Designing a minibinder for the phosphatase NudJ

A glutamate sits on a strand of the phosphatase NudJ, its charge right beside a nonpolar proline and valine in the adjoining loop. Elsewhere in this site, the target, a protein from Pseudomonadota, presents histidines, arginines and further acidic side chains. The binder is a helical protein of 80 residues.

Target sequence: MRFQPHVTVAAVIEREGRFLLVRERIDGHVKYNQPAGHLEDGESLVEAVIRETLEETARHFTPIALVGIYRWVNPVGETFLRVAFSGTAGERDVSRALDDGIEDTEWLSPDALRTLGERLRSPLVLRAVADHGAGHRYPLALLRELD

Starting binder: RLTREEHERIADEMARYFQALLRSRGFDVSYEAVREVVSIYLSGAPRSTQKSLKERGVGGLSRDDADYFLDRLAAYFRRQ

Folding the sequences together gives this model.
Amino acid sequence: MRFQPHVTVAAVIEREGRFLLVRERIDGHVKYNQPAGHLEDGESLVEAVIRETLEETARHFTPIALVGIYRWVNPVGETFLRVAFSGTAGERDVSRALDDGIEDTEWLSPDALRTLGERLRSPLVLRAVADHGAGHRYPLALLRELD
Amino acid sequence: RLTREEHERIADEMARYFQALLRSRGFDVSYEAVREVVSIYLSGAPRSTQKSLKERGVGGLSRDDADYFLDRLAAYFRRQ
């Protein structure tokens, strides 16, 4: 038996008290998440979060700080390590299609997010927003690439 | 990402395949129970895994991944 934790990244993007969320449909159910996804072979964590944000929102993400690193075990016992970045996003590039399964993006207040209940993809969504709002900012220099 | 139709097709194929394997190991599990757990797995699967499943259905899981997931399913249903 081989333990294989999922290493994922997420972008916490705020404008005027609202957060950029991705609305996707999974097995007929609407779910909301930060722009997020797996670290792929050959890329850094920073490269991964820039790539995922572009693919899922058609926006160029500029990471500024780390919000947190979270361990979460999903309902079927799979471990996720999520590295959450704060930063800014450019405007949506209307010439780019969103990834398959992504219905749209939305700017939602923390209050609106708290009303979503089971439509939140995971408890990590609200936790990262709360930590961001509490001022959790750690230097990107914590992340080191060793060649 | 999987479209809704792709997700539904792959989840059905996986649920049928893993239900049969679980039953052969002595678990009394319904299609619906296995289908729900499979859907959680698919939604959290890496992009490379989703692409392979999209192209080849259940055959898109490596033997190691299939064995790992079967062990996770067995553990899940043992707790039920």

All structures and binding outcomes here are computed predictions, and none comes from an experiment. Each variant is made from the running best and compared with it, beginning with the starting binder. Residues belong to the binder unless marked as the target's.

1. Problem: What does S43Y, in helix 2, do to the design? Solution: It is predicted to be harmful and is dropped. S43 rests against target I26 and makes a backbone hydrogen bond with target R121. A tyrosine ring may be too large here, but the variant cannot be placed reliably on the target, so its contacts are unknown.

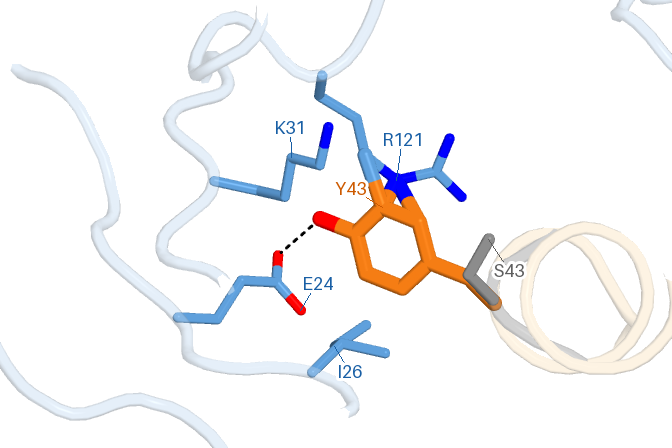
S43Y near target E24, I26, K31 and R121, with the old side chain gray, the new one orange and target residues blue. In every panel, a dashed line is a polar contact in that particular model; the text counts only contacts that most of the models share.

2. Problem: How does Y41M, also in helix 2, compare? Solution: It ranks far higher and becomes the running best. Methionine lies against target E78, as tyrosine did. In helix 4, Y68 leaves target R2 to touch and hydrogen-bond with target E78, while Y76 meets target V76. A slimmer, flexible, uncharged side chain at 41 may let helix 4 settle against the target.

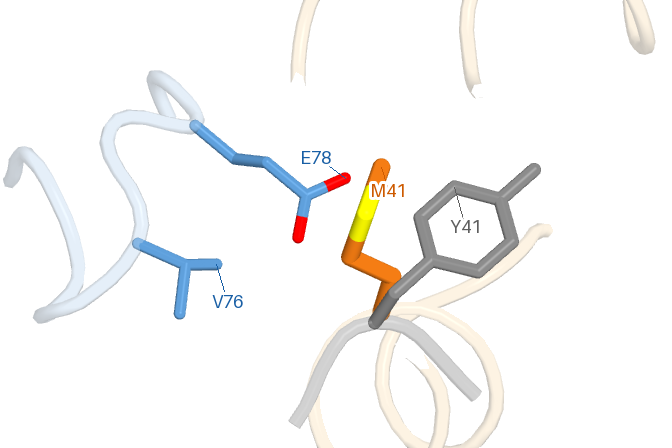
Y41M beside target V76 and E78.

3. Problem: What happens when H7Y in helix 1 accompanies P46L in the loop after helix 2? Solution: The pair is expected to hurt, and neither mutation is kept. Position 7 still touches target D27, and position 46 target H38. Y68 loses its packing against target E78, although G44 gains a backbone hydrogen bond to target H6 and D64 a salt bridge to target R2. This variant cannot separate the two mutations' effects.

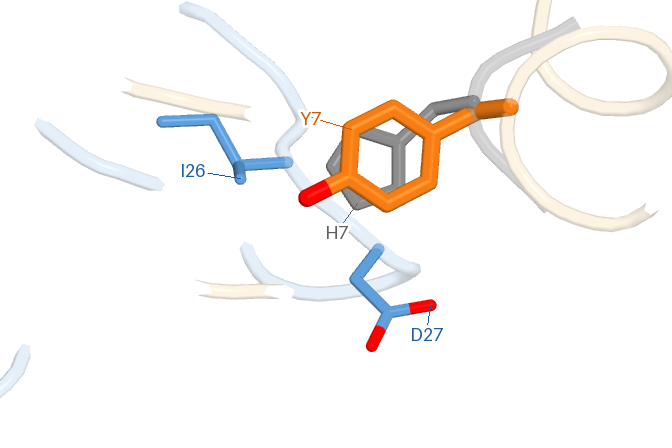
H7Y with target I26 and D27.

4. Problem: Does E8S, in helix 1, change the ranking? Solution: The variant ranks about level, so E8 stays. Serine removes a negative charge close to target D27 but makes no lasting contact itself, and D67 now touches target M1. The apparent repulsion seems to cost little.

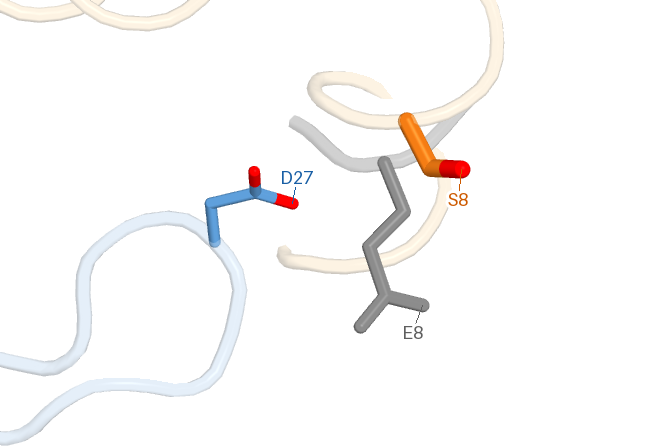
E8S near target D27.

5. Problem: What is the effect of R4S, in helix 1? Solution: It is predicted to be helpful and joins Y41M in the running best. Arginine only grazes target R25 and G28, whereas serine sits against the former and hydrogen-bonds to the backbone of the latter. G44 also gains a backbone hydrogen bond to target H6. A neutral polar group plausibly suits a spot beside a target arginine better than another positive charge does.

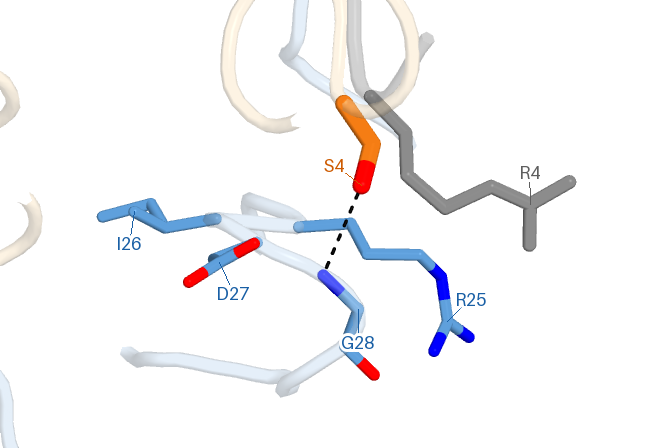
R4S alongside target R25, I26, D27 and G28.

6. Problem: Where does Y76M, in helix 4, rank? Solution: It ranks lower, and Y76 is retained. Both side chains touch target V76. The hydrogen bond from G44 to target H6 disappears, even as R47 gains a salt bridge to target E56 and R72 reaches target V76 and G77. The broad ring may cover the valine better than a narrow chain can.

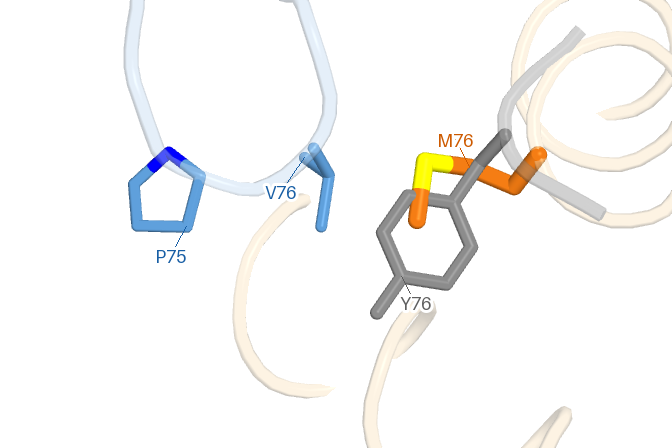
Y76M next to target P75 and V76.

7. Problem: What follows from M41R, in helix 2? Solution: This mutation is expected to hurt greatly, so methionine stays. Arginine keeps the packing against target E78 and adds a salt bridge to it. However, Y68 loses its hydrogen bonds to target H6 and E78, and S4 loses its bond to target G28. Arginine may compete with Y68 for the glutamate, making an attractive charge pair a poor trade.

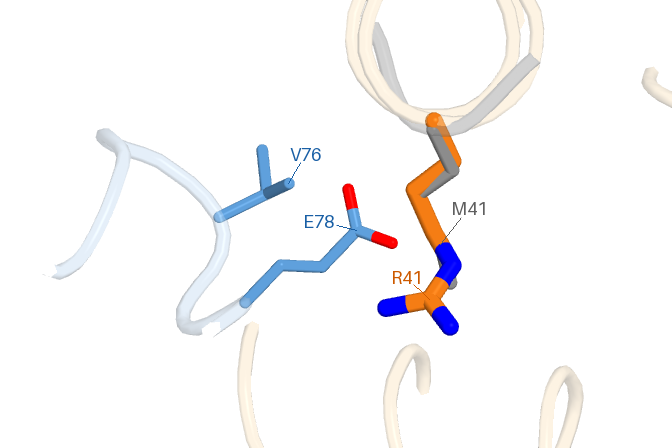
M41R with target V76 and E78.

8. Problem: How do G44H in helix 2 and R47Y in helix 3 fare together? Solution: They are predicted to be harmful and are set aside. H44 keeps the backbone hydrogen bond to target H38, loses the one to target H6, and gains packing against target W72 and F80 and a hydrogen bond to target R121. Y47 gives up salt bridges to target E52, E55 and D99 and merely brushes target E40. That loss may outweigh anything histidine adds.

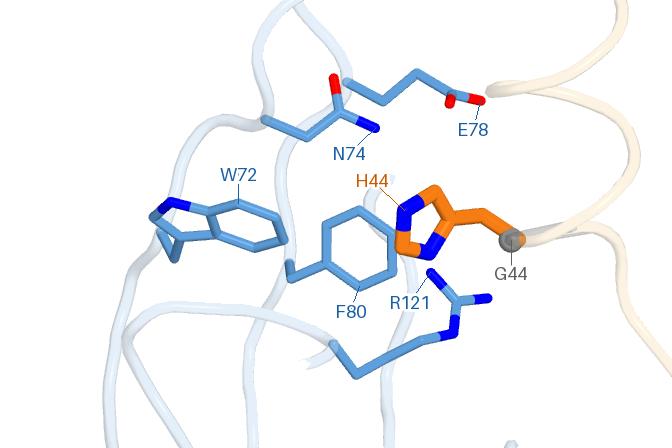
G44H among target W72, N74, E78, F80 and R121.

9. Problem: What does R47Y do alone? Solution: It ranks lower than the running best, which keeps R47. The salt bridges to target E52, E55 and D99 again give way to a faint contact with target E40, and S4 loses its hydrogen bond to target G28. This acidic patch appears to favor a positive partner, even with target R51 nearby.

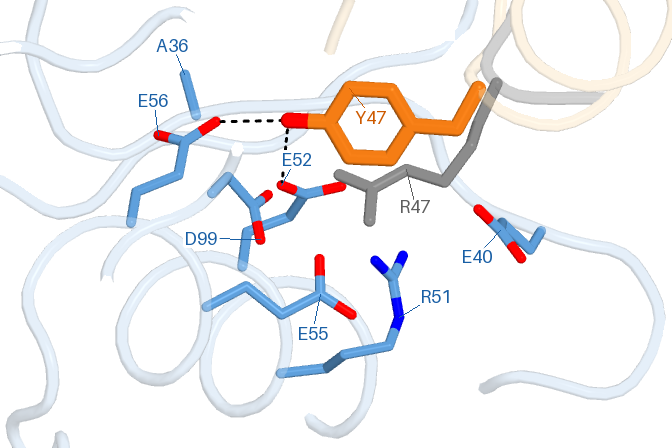
R47Y with target E40, R51, E52, E55, E56 and D99.

10. Problem: And the loop mutation P46L on its own? Solution: It is expected to hurt and is not carried forward. Leucine touches target H38 as proline does, but Y68 loses its hydrogen bond to target H6. Proline restricts the backbone and may hold the turn between helices 2 and 3 in a useful shape. P46L could therefore explain variant 3, leaving the effect of H7Y unresolved.

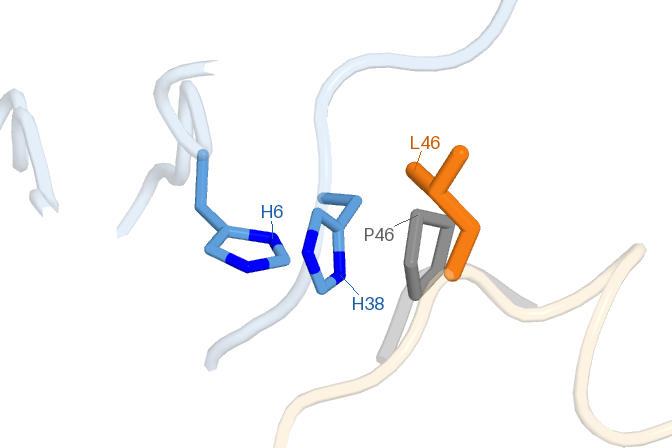
P46L beside target H6 and H38.

11. Problem: How does the design respond to M41Y, with S4 now in place? Solution: Restoring tyrosine is predicted to be very harmful, and M41 remains. Position 41 still meets target E78, but Y68 no longer packs there or hydrogen-bonds to target H6, and S4 loses its bond to target G28. As in variant 2, this position seems to act through contacts made by other residues.

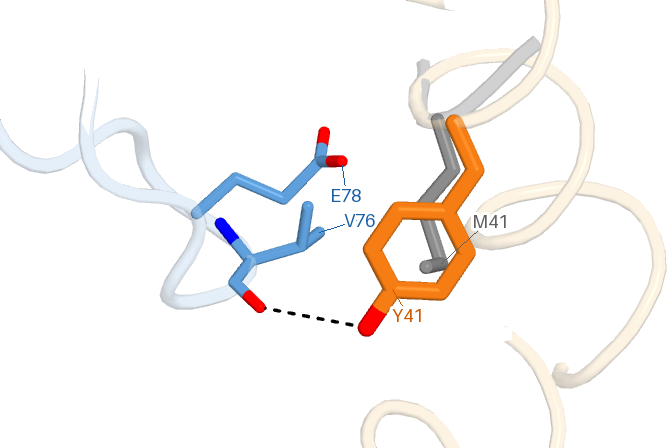
M41Y near target V76 and E78.

12. Problem: What comes of combining I40L in helix 2 with D64Q in helix 4? Solution: The combination ranks lower and is discarded. Leucine keeps contact with target V76 and adds target P75, while position 64 trades a salt bridge with target R2 for a hydrogen bond to target Q4. G44 loses its bond to target H6. The missing charge pair may matter, but neither mutation is tested alone.

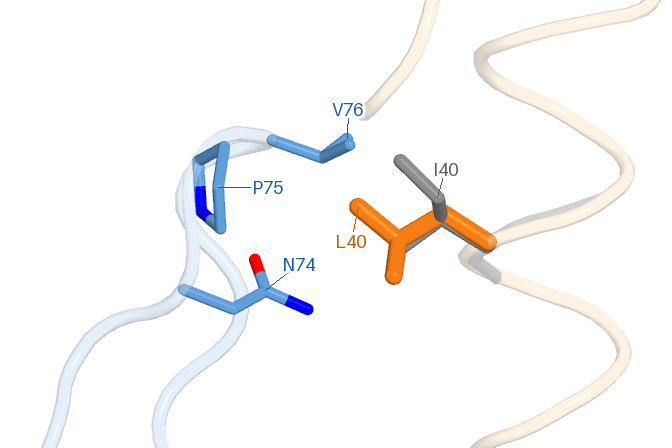
I40L with target N74, P75 and V76.

13. Problem: What about V37L in helix 2 with R47Q in helix 3? Solution: Together they are expected to hurt, leaving the running best unchanged. Position 37 stays against target V76, although Y76 loses its contact there. Glutamine only skims target E40, R51 and E55, and arginine's salt bridges are gone. This fits a need for positive charge at 47, though V37L may contribute.

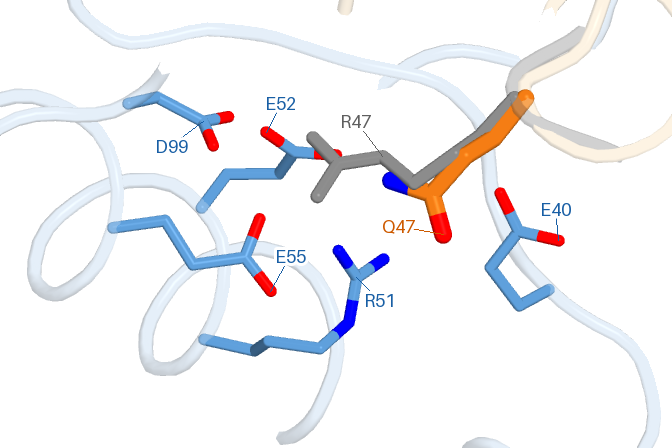
R47Q near target E40, R51, E52, E55 and D99.

14. Problem: How does D65E, in helix 4, fare? Solution: It is predicted to be harmless but offers no gain, so D65 stays. Neither acid holds a steady contact with the target, which probably explains the tolerance. A few contacts shift elsewhere without appreciably moving the ranking.

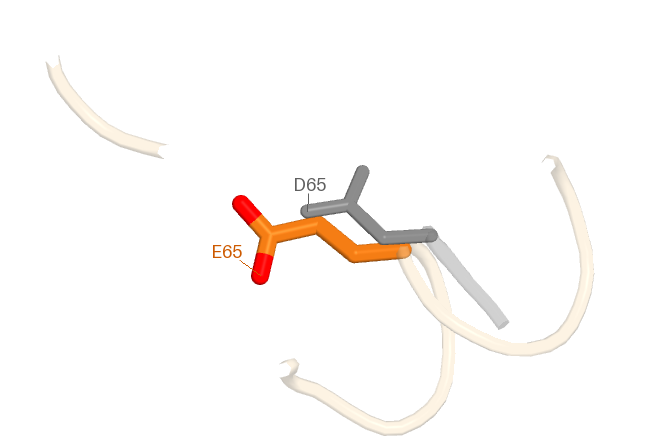
D65E, with no target residue close enough to be drawn.

15. Problem: What results from S4Q in helix 1 plus R72I in helix 4? Solution: The variant ranks higher, and both mutations enter the running best. Q4 stays against target R25 but lacks serine's hydrogen bond to target G28. Position 72 exchanges a hydrogen bond to the backbone of target G77 for packing against target E78, and G44 loses its bond to target H6. Better packing may offset the lost hydrogen bonds, but the credit belongs to the pair.

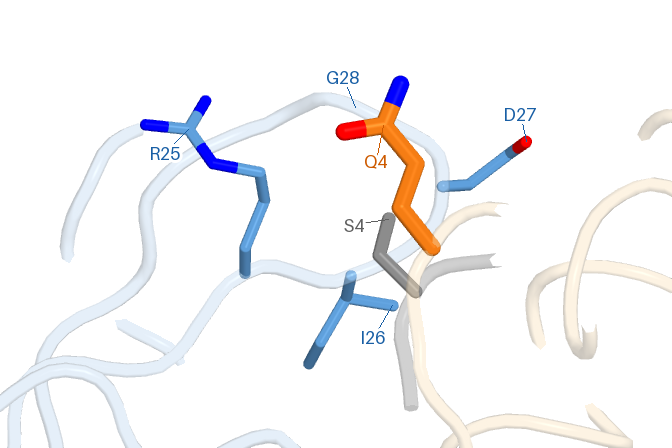
S4Q alongside target R25, I26, D27 and G28.

16. Problem: What does D71M do in helix 4? Solution: It ranks about the same and is not adopted. Methionine touches target M1 just as aspartate does, and D67 also comes against that residue. A negative charge at 71 thus seems dispensable.

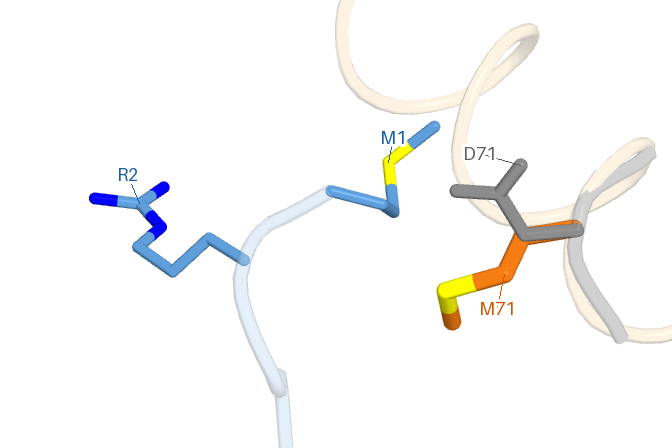
D71M beside target M1 and R2.

17. Problem: How does D71L compare at the same position? Solution: It ranks far lower than the running best, so D71 is kept. Aspartate rests against target M1, but the leucine variant has no dependable modelled arrangement on the target. Since methionine is tolerated, lost charge alone is an unlikely cause. Leucine's branched shape might matter, though no contacts are available to explain the result.

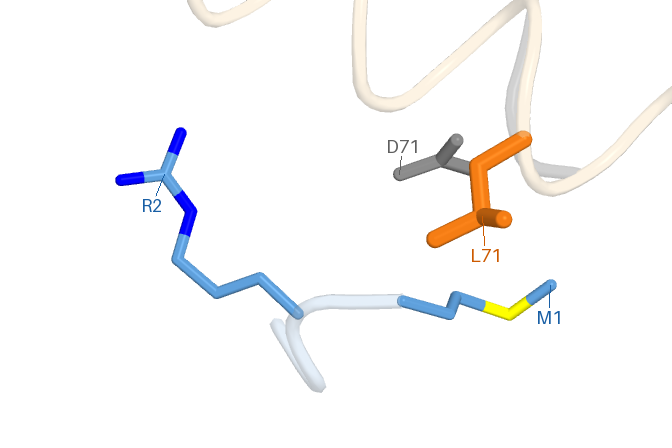
D71L laid onto the earlier design's pose, with target M1 and R2.

18. Problem: Where do Q4F in helix 1 and D64Y in helix 4 take the design? Solution: The pair is predicted to be harmful and is left out. Position 4 shifts from target R25 to target D27 and G28. Y64 hardly reaches target R2 and Q4, forfeiting aspartate's salt bridge. R35 also loses its salt bridge to target D27, and S43 its contact with target I26. Either aromatic ring, or both, could be responsible.

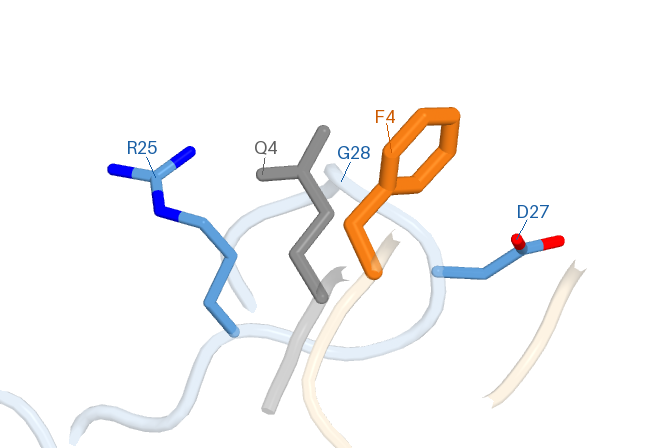
Q4F with target R25, D27 and G28.

19. Problem: What is the effect of R1Y at the amino terminus with I72S in helix 4? Solution: These mutations are expected to hurt greatly, and neither is kept. R1 forms salt bridges with target E24 and E56 and lies against target D100 and I102, whereas tyrosine only grazes target D100 and G101. S72 loses isoleucine's packing against target E78, and S43 parts from target I26. Lost charge pairing and lost packing may both count, in unknown shares.

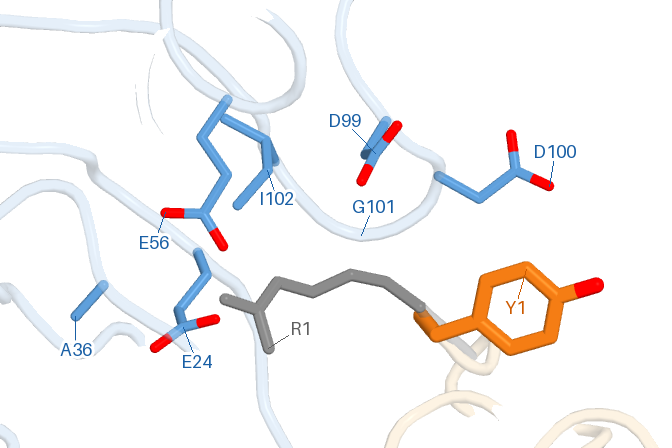
R1Y among target E24, E56, D99, D100, G101 and I102.

The best design overall is variant 15, which differs from the start by R4Q, Y41M and R72I. It ranks far higher than the starting binder, and its interface is predicted with confidence.

Final binder: RLTQEEHERIADEMARYFQALLRSRGFDVSYEAVREVVSIMLSGAPRSTQKSLKERGVGGLSRDDADYFLDILAAYFRRQ

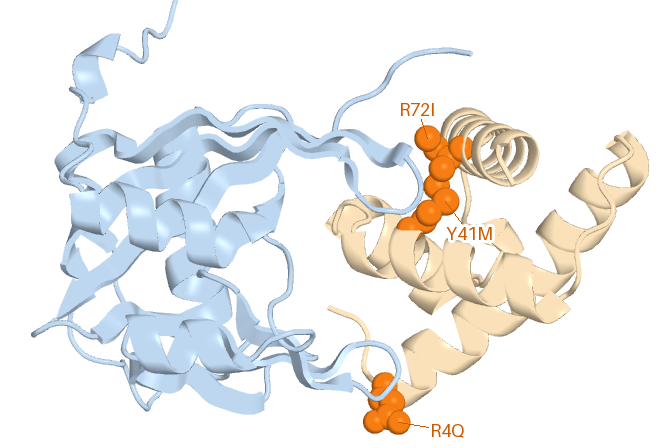
The whole final complex, with the target pale blue, the binder pale orange and side chains that differ from the start as orange spheres.

The predictions favor a binder that meets NudJ's acidic surface with positive charge. R47 pairs with target E52, E55, E56 and D99, and every variant replacing it ranks lower. R1 pairs with target E24 and E56, and the acidic D64 with target R2, although both are changed only alongside other mutations. R35 and K54 form further modelled salt bridges but are never varied.

Around target E78, the predictions favor uncharged packing: methionine at 41 above all, with Y68 free to hydrogen-bond to target H6 and E78. They also favor a neutral polar residue at 4, isoleucine at 72 in company with Q4, a small serine at 43, proline at 46 and tyrosine at 76 against target V76. Positions 8 and 65 tolerate the mutations tried. The choices to avoid, by these predictions, are tyrosine or arginine at 41, tyrosine at 43, leucine at 46 or 71, methionine at 76 and loss of the positive charge at 47.